# Designing a minibinder for elongation factor 1-gamma

The target is the GST C-terminal domain of human elongation factor 1-gamma. Its binding site is mostly helical, with some loops, and an 80-residue minibinder meets it mainly through its own helices 1 and 2. All structures and binding effects here are computed, not measured.

Target sequence: TPEAAAQVVQWVSFADSDIVPPASTWVFPTLGIMHHNKQATENAKEEVRRILGLLDAYLKTRTFLVGERVTLADITVVCTLLWLYKQVLEPSFRQAFPNTNRWFLTCINQPQFRAVLGEVKLCEKMAQF

Starting binder: KKEKKKIRMFLAKQKMREFKVADLLLKEELEEDGSEDTAAILRLARRRMRRFFRRALRETDDPDLKRYYRRLIRFYRRPV

Modelled complex:
Amino acid sequence: TPEAAAQVVQWVSFADSDIVPPASTWVFPTLGIMHHNKQATENAKEEVRRILGLLDAYLKTRTFLVGERVTLADITVVCTLLWLYKQVLEPSFRQAFPNTNRWFLTCINQPQFRAVLGEVKLCEKMAQF
Amino acid sequence: KKEKKKIRMFLAKQKMREFKVADLLLKEELEEDGSEDTAAILRLARRRMRRFFRRALRETDDPDLKRYYRRLIRFYRRPV
Repeated sequence: TPEAAAQVVQWVSFADSDIVPPASTWVFPTLGIMHHNKQATENAKEEVRRILGLLDAYLKTRTFLVGERVTLADITVVCTLLWLYKQVLEPSFRQAFPNTNRWFLTCINQPQFRAVLGEVKLCEKMAQF
Repeated sequence: KKEKKKIRMFLAKQKMREFKVADLLLKEELEEDGSEDTAAILRLARRRMRRFFRRALRETDDPDLKRYYRRLIRFYRRPV
């Protein structure tokens, strides 16, 4: 429906505009592809906390982001968050967002995600700078 | 300049994985339900993929990467 398609576009835009910048600022220095700035990292962590909290509240009553099954919205947001979940989101950090975590794990365990991504290991200790 | 190239390479790799998941999952859903909604979303995913790699093509000087990105753009131009 046009409403569902509009929601998908909104979530895709949200990932590109709102998630990618702080995720990049936090993760890229740990990969050695960007210079580490301590204050920028701390600001990025707080922004990621805010984003995960918004997702957590939204997903409290929903299995997927749009409608009742996986759409491009879920795929885009999950694949953007994947960098964070693999590199920096330690259990002590991510435990505050149980609905987001449930949704993320549900998605990455779908056969199509597993076929492309393999088995995803979640971060146990934040990657070093 | 060197950091920007490494970042572009990382992003291209991540987007390739994302677009592969999208194409695989949405094609299977379209085969199952035949819905115009699923077809429209798959077309959106393919347009987004082509747009991303057209930008990547313009930004790289590596001829092997240019060739690879051109192949991807052609492959995902196919109708849904």

Each round makes substitutions in the template, the best binder so far.

## Helix 2 and its neighbours on helix 1

Round 1. Is Arg48 to Tyr worth making for tighter predicted binding?

Result: No, it is predicted to bind far worse, and the start remains the template. Both side chains reach from helix 2 to target Val12, but arginine's salt bridge with target Asp16 becomes a hydrogen bond. A neutral hydroxyl is probably a poor replacement for a positive charge beside this carboxylate.

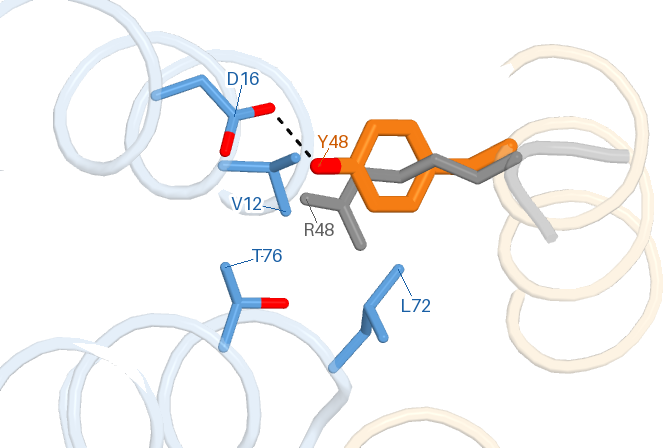
Arg48 to Tyr, with the old side chain gray, the new one orange, and target Val12, Asp16, Leu72 and Thr76 blue. Each close-up shows one of several predicted models, with close polar atoms joined by dashes; the discussion ignores those that don't recur across predictions.

Round 2. What would you expect from Glu3 to Lys, Leu25 to Tyr, Glu29 to Gln and Pro63 to Glu?

Result: Probably no change, so the template stays. Binder Tyr25 keeps leucine's contacts and adds a hydrogen bond to target Gln110. Position 29 trades its salt bridge with target Arg69 for a hydrogen bond to the target's Val70 backbone. Position 3 shifts to target Ile33, and position 63 stays off the interface. Gains and losses may cancel.

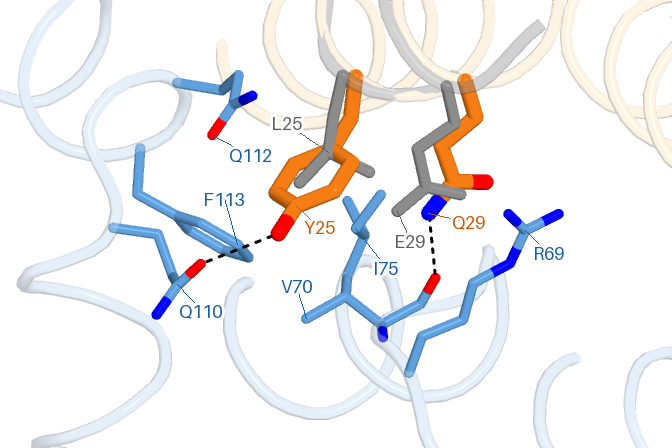
Leu25 to Tyr and Glu29 to Gln, with target Arg69, Val70, Ile75 and Gln110.

Round 3. Does combining Arg17 to Ile, Leu24 to Lys, Glu29 to Gln and Asp37 to Ser help or hurt?

Result: Neither, by prediction, and none is kept. Binder Ile17 rests against target Val116 and Leu117 as arginine did, while binder Ser37 preserves a hydrogen bond to the target's Thr1 backbone. Position 24 additionally reaches target Ala115, and position 29 repeats its earlier trade.

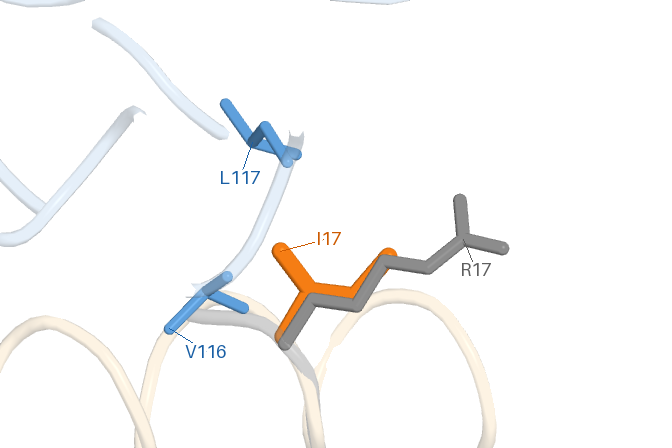
Arg17 to Ile, with target Val116 and Leu117.

Round 4. Is the Ile41 to Gln variant worth synthesizing?

Result: Likely yes. It is predicted to bind better and becomes the template. Isoleucine only lay against target Leu72, whereas glutamine also hydrogen-bonds to that residue's backbone and touches target Val8 and Thr71. Its amide plausibly satisfies a polar backbone group without sacrificing packing.

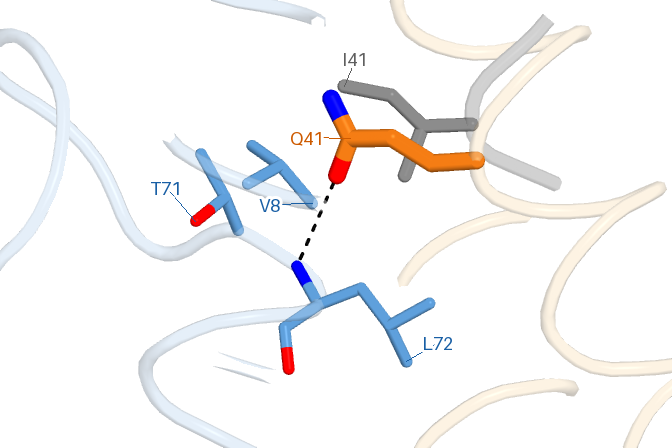
Ile41 to Gln, with target Val8, Thr71 and Leu72.

## Along helix 1

Round 5. What should Val21 to Ala do to predicted binding, if anything?

Result: Probably nothing, and valine stays. Alanine still touches target Phe113 and Val116 but no longer reaches target Ile75 or Leu117. This hydrophobic patch apparently tolerates a smaller side chain.

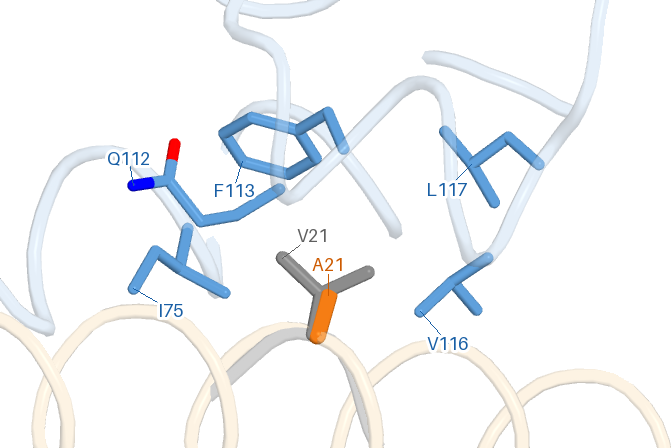
Val21 to Ala, with target Ile75, Phe113, Val116 and Leu117.

Round 6. Do Glu3 to Leu, Arg17 to Gln and Glu29 to Arg together help or hurt?

Result: Neither, in the model, so the template stands. Binder Gln17 removes a positive charge near target Lys86. Binder Arg29 replaces the salt bridge to target Arg69 with a like-charge pairing, though it gains a hydrogen bond to the target's Val70 backbone. Position 3 moves to target Ile33. The electrostatic changes may offset each other.

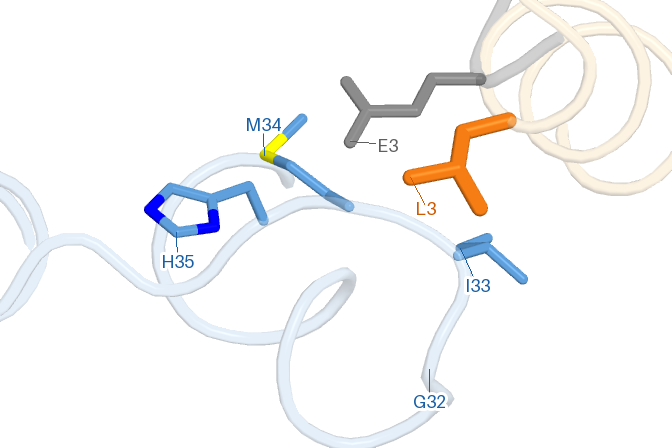
Glu3 to Leu, with target Gly32, Ile33, Met34 and His35.

Round 7. Would Ile7 to Gln be worth making?

Result: Probably not; predicted binding looks unchanged, and the template is too. Glutamine keeps contact with target Phe28 and Ile33, loses target Met34, and hydrogen-bonds to the target's Ile33 backbone. The new bond may only repay the lost hydrophobic contact.

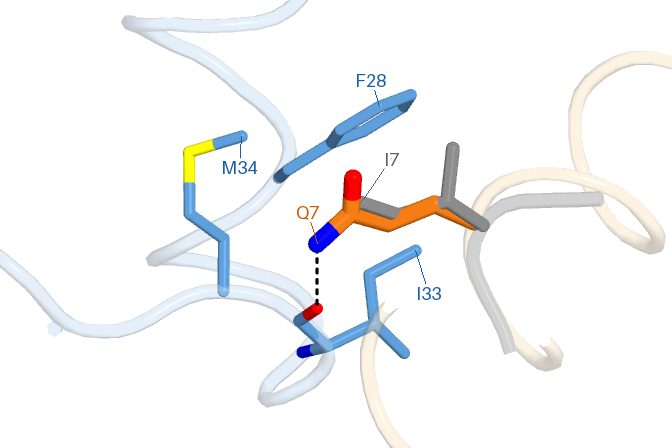
Ile7 to Gln, with target Phe28, Ile33 and Met34.

Round 8. What do you expect of Glu3 to Lys, Phe10 to Ile and Leu25 to Phe?

Result: Probably no effect, and the set is dropped. Position 10 loses target Phe28, Leu31 and Trp83, keeping only target Ile33. Meanwhile, binder Phe25 adds contact with target Gln110, and binder Lys3 bonds to the target's Gly32 backbone. Either these compensate, or the ring at position 10 matters less than its contacts suggest.

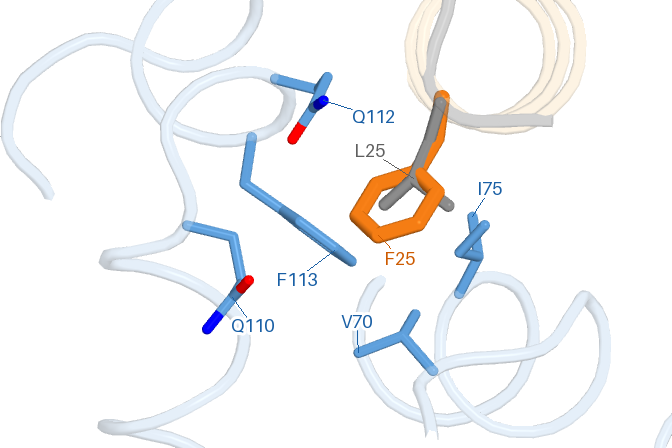
Leu25 to Phe, with target Val70, Ile75, Gln110 and Phe113.

Round 9. Does the set Glu3 to Leu, Ile7 to Gln, Met9 to Leu and Leu11 to Met help or hurt?

Result: It is predicted to help slightly, and all four substitutions enter the template. Binder Gln7 again bonds to the target's Ile33 backbone, and binder Met11 lies against target Phe28 and Trp83 as leucine did. Position 3 only grazes target Phe28, while position 9 has no lasting contact. Flexible methionine may fit the aromatic rings better, but no variant isolates it.

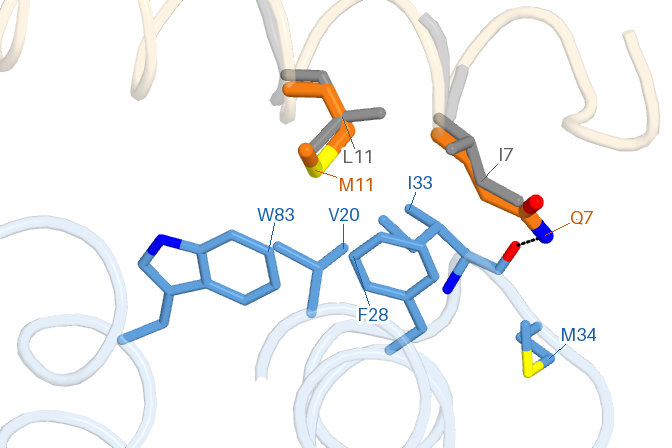
Ile7 to Gln and Leu11 to Met, with target Phe28, Ile33 and Trp83.

## The charged edges and the aromatic patch

Round 10. Is a variant with Arg17 to Gln, Lys27 to Ser and Asp37 to Glu worth synthesizing?

Result: Probably not; computed binding is about the same, so it is set aside. Binder Gln17 still touches target Leu117, binder Glu37 keeps the bond to the target's Thr1 backbone, and position 27 has no steady partner. Removing the like charge near target Lys86 brings no evident gain in this combination.

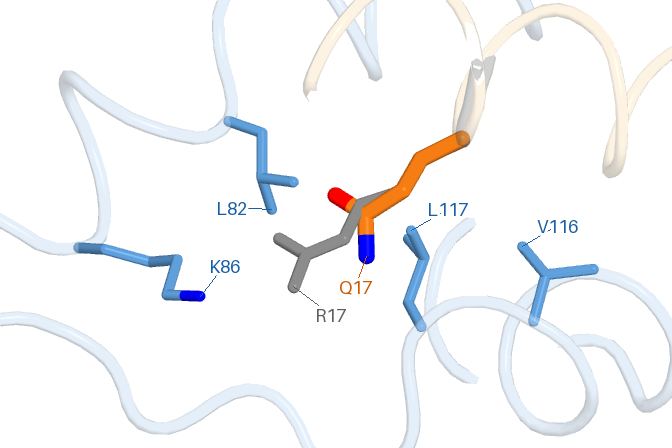
Arg17 to Gln, with target Leu82, Lys86, Val116 and Leu117.

Round 11. How would you expect Phe10 to Leu to affect binding?

Result: Probably not at all, and phenylalanine stays. Leucine loses target Leu31 but still meets target Phe28, Ile33 and Trp83. In line with round 8, a nonaromatic hydrophobic side chain seems sufficient here.

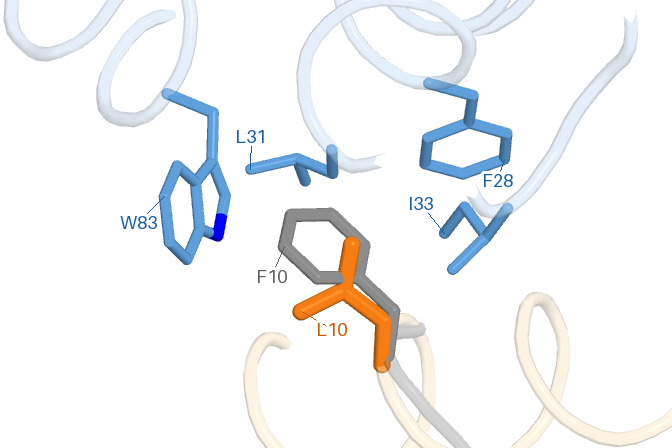
Phe10 to Leu, with target Phe28, Leu31, Ile33 and Trp83.

Round 12. Do Lys27 to Ser, Glu29 to Arg and Asp37 to Glu help or hurt?

Result: Neither is predicted, and the template holds. Binder Arg29 again exchanges the salt bridge with target Arg69 for a bond to the target's Val70 backbone, perhaps an even trade. Positions 27 and 37 behave as in round 10.

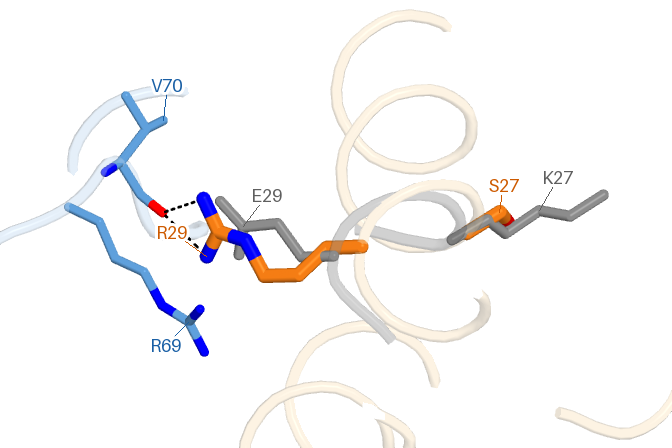
Glu29 to Arg and Lys27 to Ser, with target Arg69 and Val70.

Round 13. Is it worth combining Arg17 to Gln, Glu29 to Arg and Met49 to Ala?

Result: Likely yes, for a slight predicted gain, and this becomes the template. Binder Gln17 touches target Val116 as well as Leu117, with no charge to repel target Lys86, and binder Arg29 bonds to the target's Val70 backbone. Yet both substitutions appeared in neutral rounds, and position 49 makes no steady target contact before or after. The contacts leave the gain unexplained.

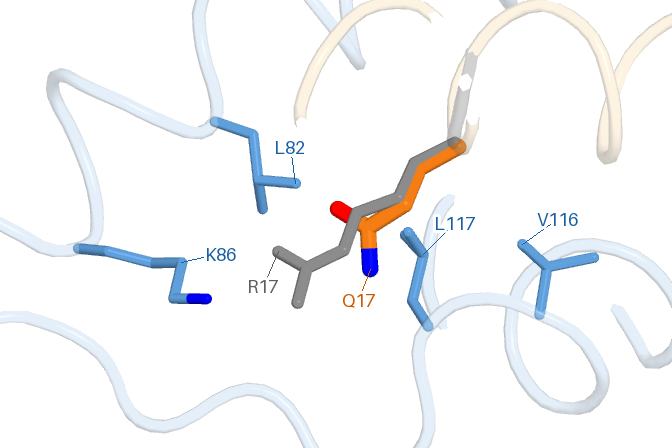
Arg17 to Gln, with target Leu82, Lys86, Val116 and Leu117.

## Around target Leu72 and Ile75

Round 14. What would you expect from Gln17 to Tyr, Val21 to Leu, Ala22 to Trp and Arg48 to Tyr?

Result: Weaker predicted binding, so the template stays. Positions 17 and 21 keep their partners, and binder Trp22 spreads onto target Thr71 and Leu72. However, binder Tyr48 loses steady contact, and target Asp16 loses its salt bridges to both binder Arg48 and Lys15. That echoes round 1, although the cost cannot be assigned to one substitution.

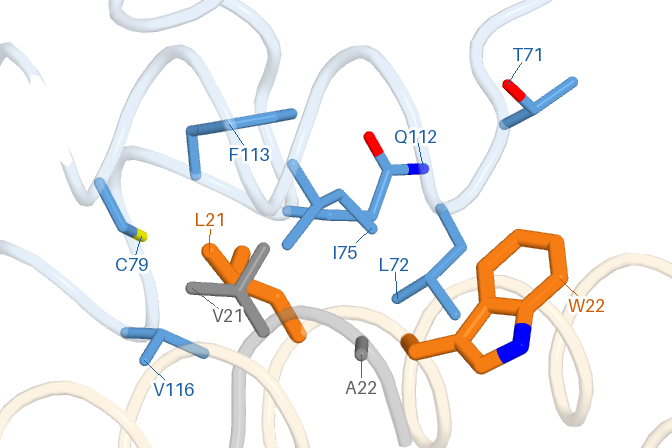
Val21 to Leu and Ala22 to Trp, with target Thr71, Leu72, Ile75 and Phe113.

Round 15. Does Ala22 to Trp alone help or hurt?

Result: It is predicted to hurt greatly, and alanine stays. Tryptophan touches target Leu72 as well as Ile75, but binder Leu25 loses target Ile75, and binder Lys15 loses its salt bridge to target Asp16. The bulky ring probably pushes helix 1 out of place. Round 14 includes this substitution yet suffers less, so the effects do not appear simply additive.

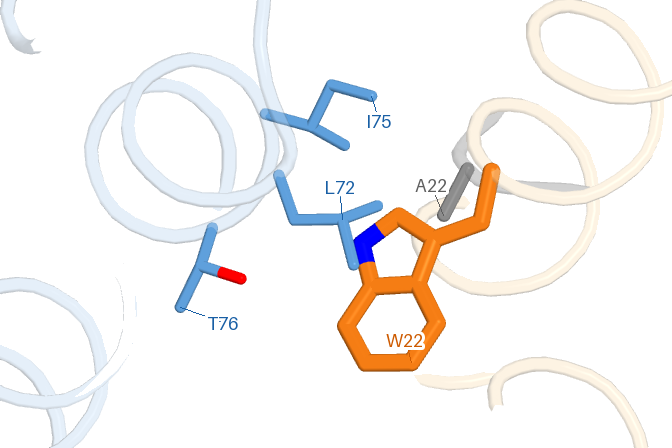
Ala22 to Trp, with target Leu72, Ile75 and Thr76.

## The whole interface

The best design is the template from round 13, predicted to bind far better than the start. It carries Glu3 to Leu, Ile7 to Gln, Met9 to Leu, Leu11 to Met, Arg17 to Gln, Glu29 to Arg, Ile41 to Gln and Met49 to Ala.

Final binder: KKLKKKQRLFMAKQKMQEFKVADLLLKERLEEDGSEDTAAQLRLARRRARRFFRRALRETDDPDLKRYYRRLIRFYRRPV

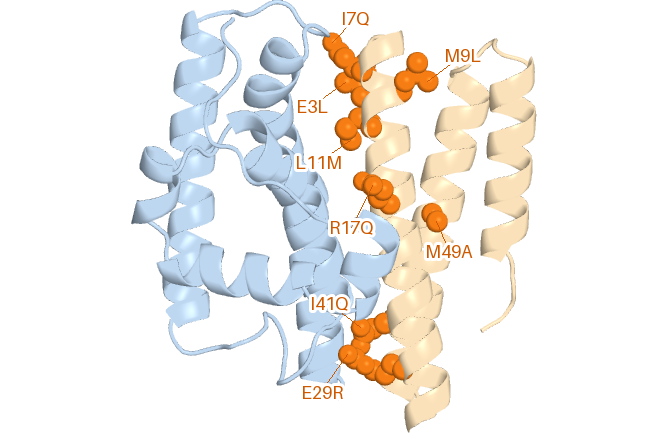
The final complex, with the target pale blue, the binder pale orange and side chains that differ from the start as orange spheres.

The predictions most clearly favor three binder features: arginine at position 48 to pair with target Asp16, glutamine at 41 to bond with the target's Leu72 backbone, and a small residue at 22 against target Ile75. Binder Lys15 also pairs with target Asp16, though it is never varied.

Along helix 1, the favored designs place hydrophobic side chains at 10 and 11 against target Phe28 and Trp83, and at 21 and 25 against the patch around target Ile75 and Phe113. Size can vary somewhat at 10, 21 and 25, while binder positions 3, 17, 29 and 37 accept varied chemistry. The predictions argue against trading the charge at 48 for tyrosine or crowding position 22 with a large ring, even when that ring adds contacts.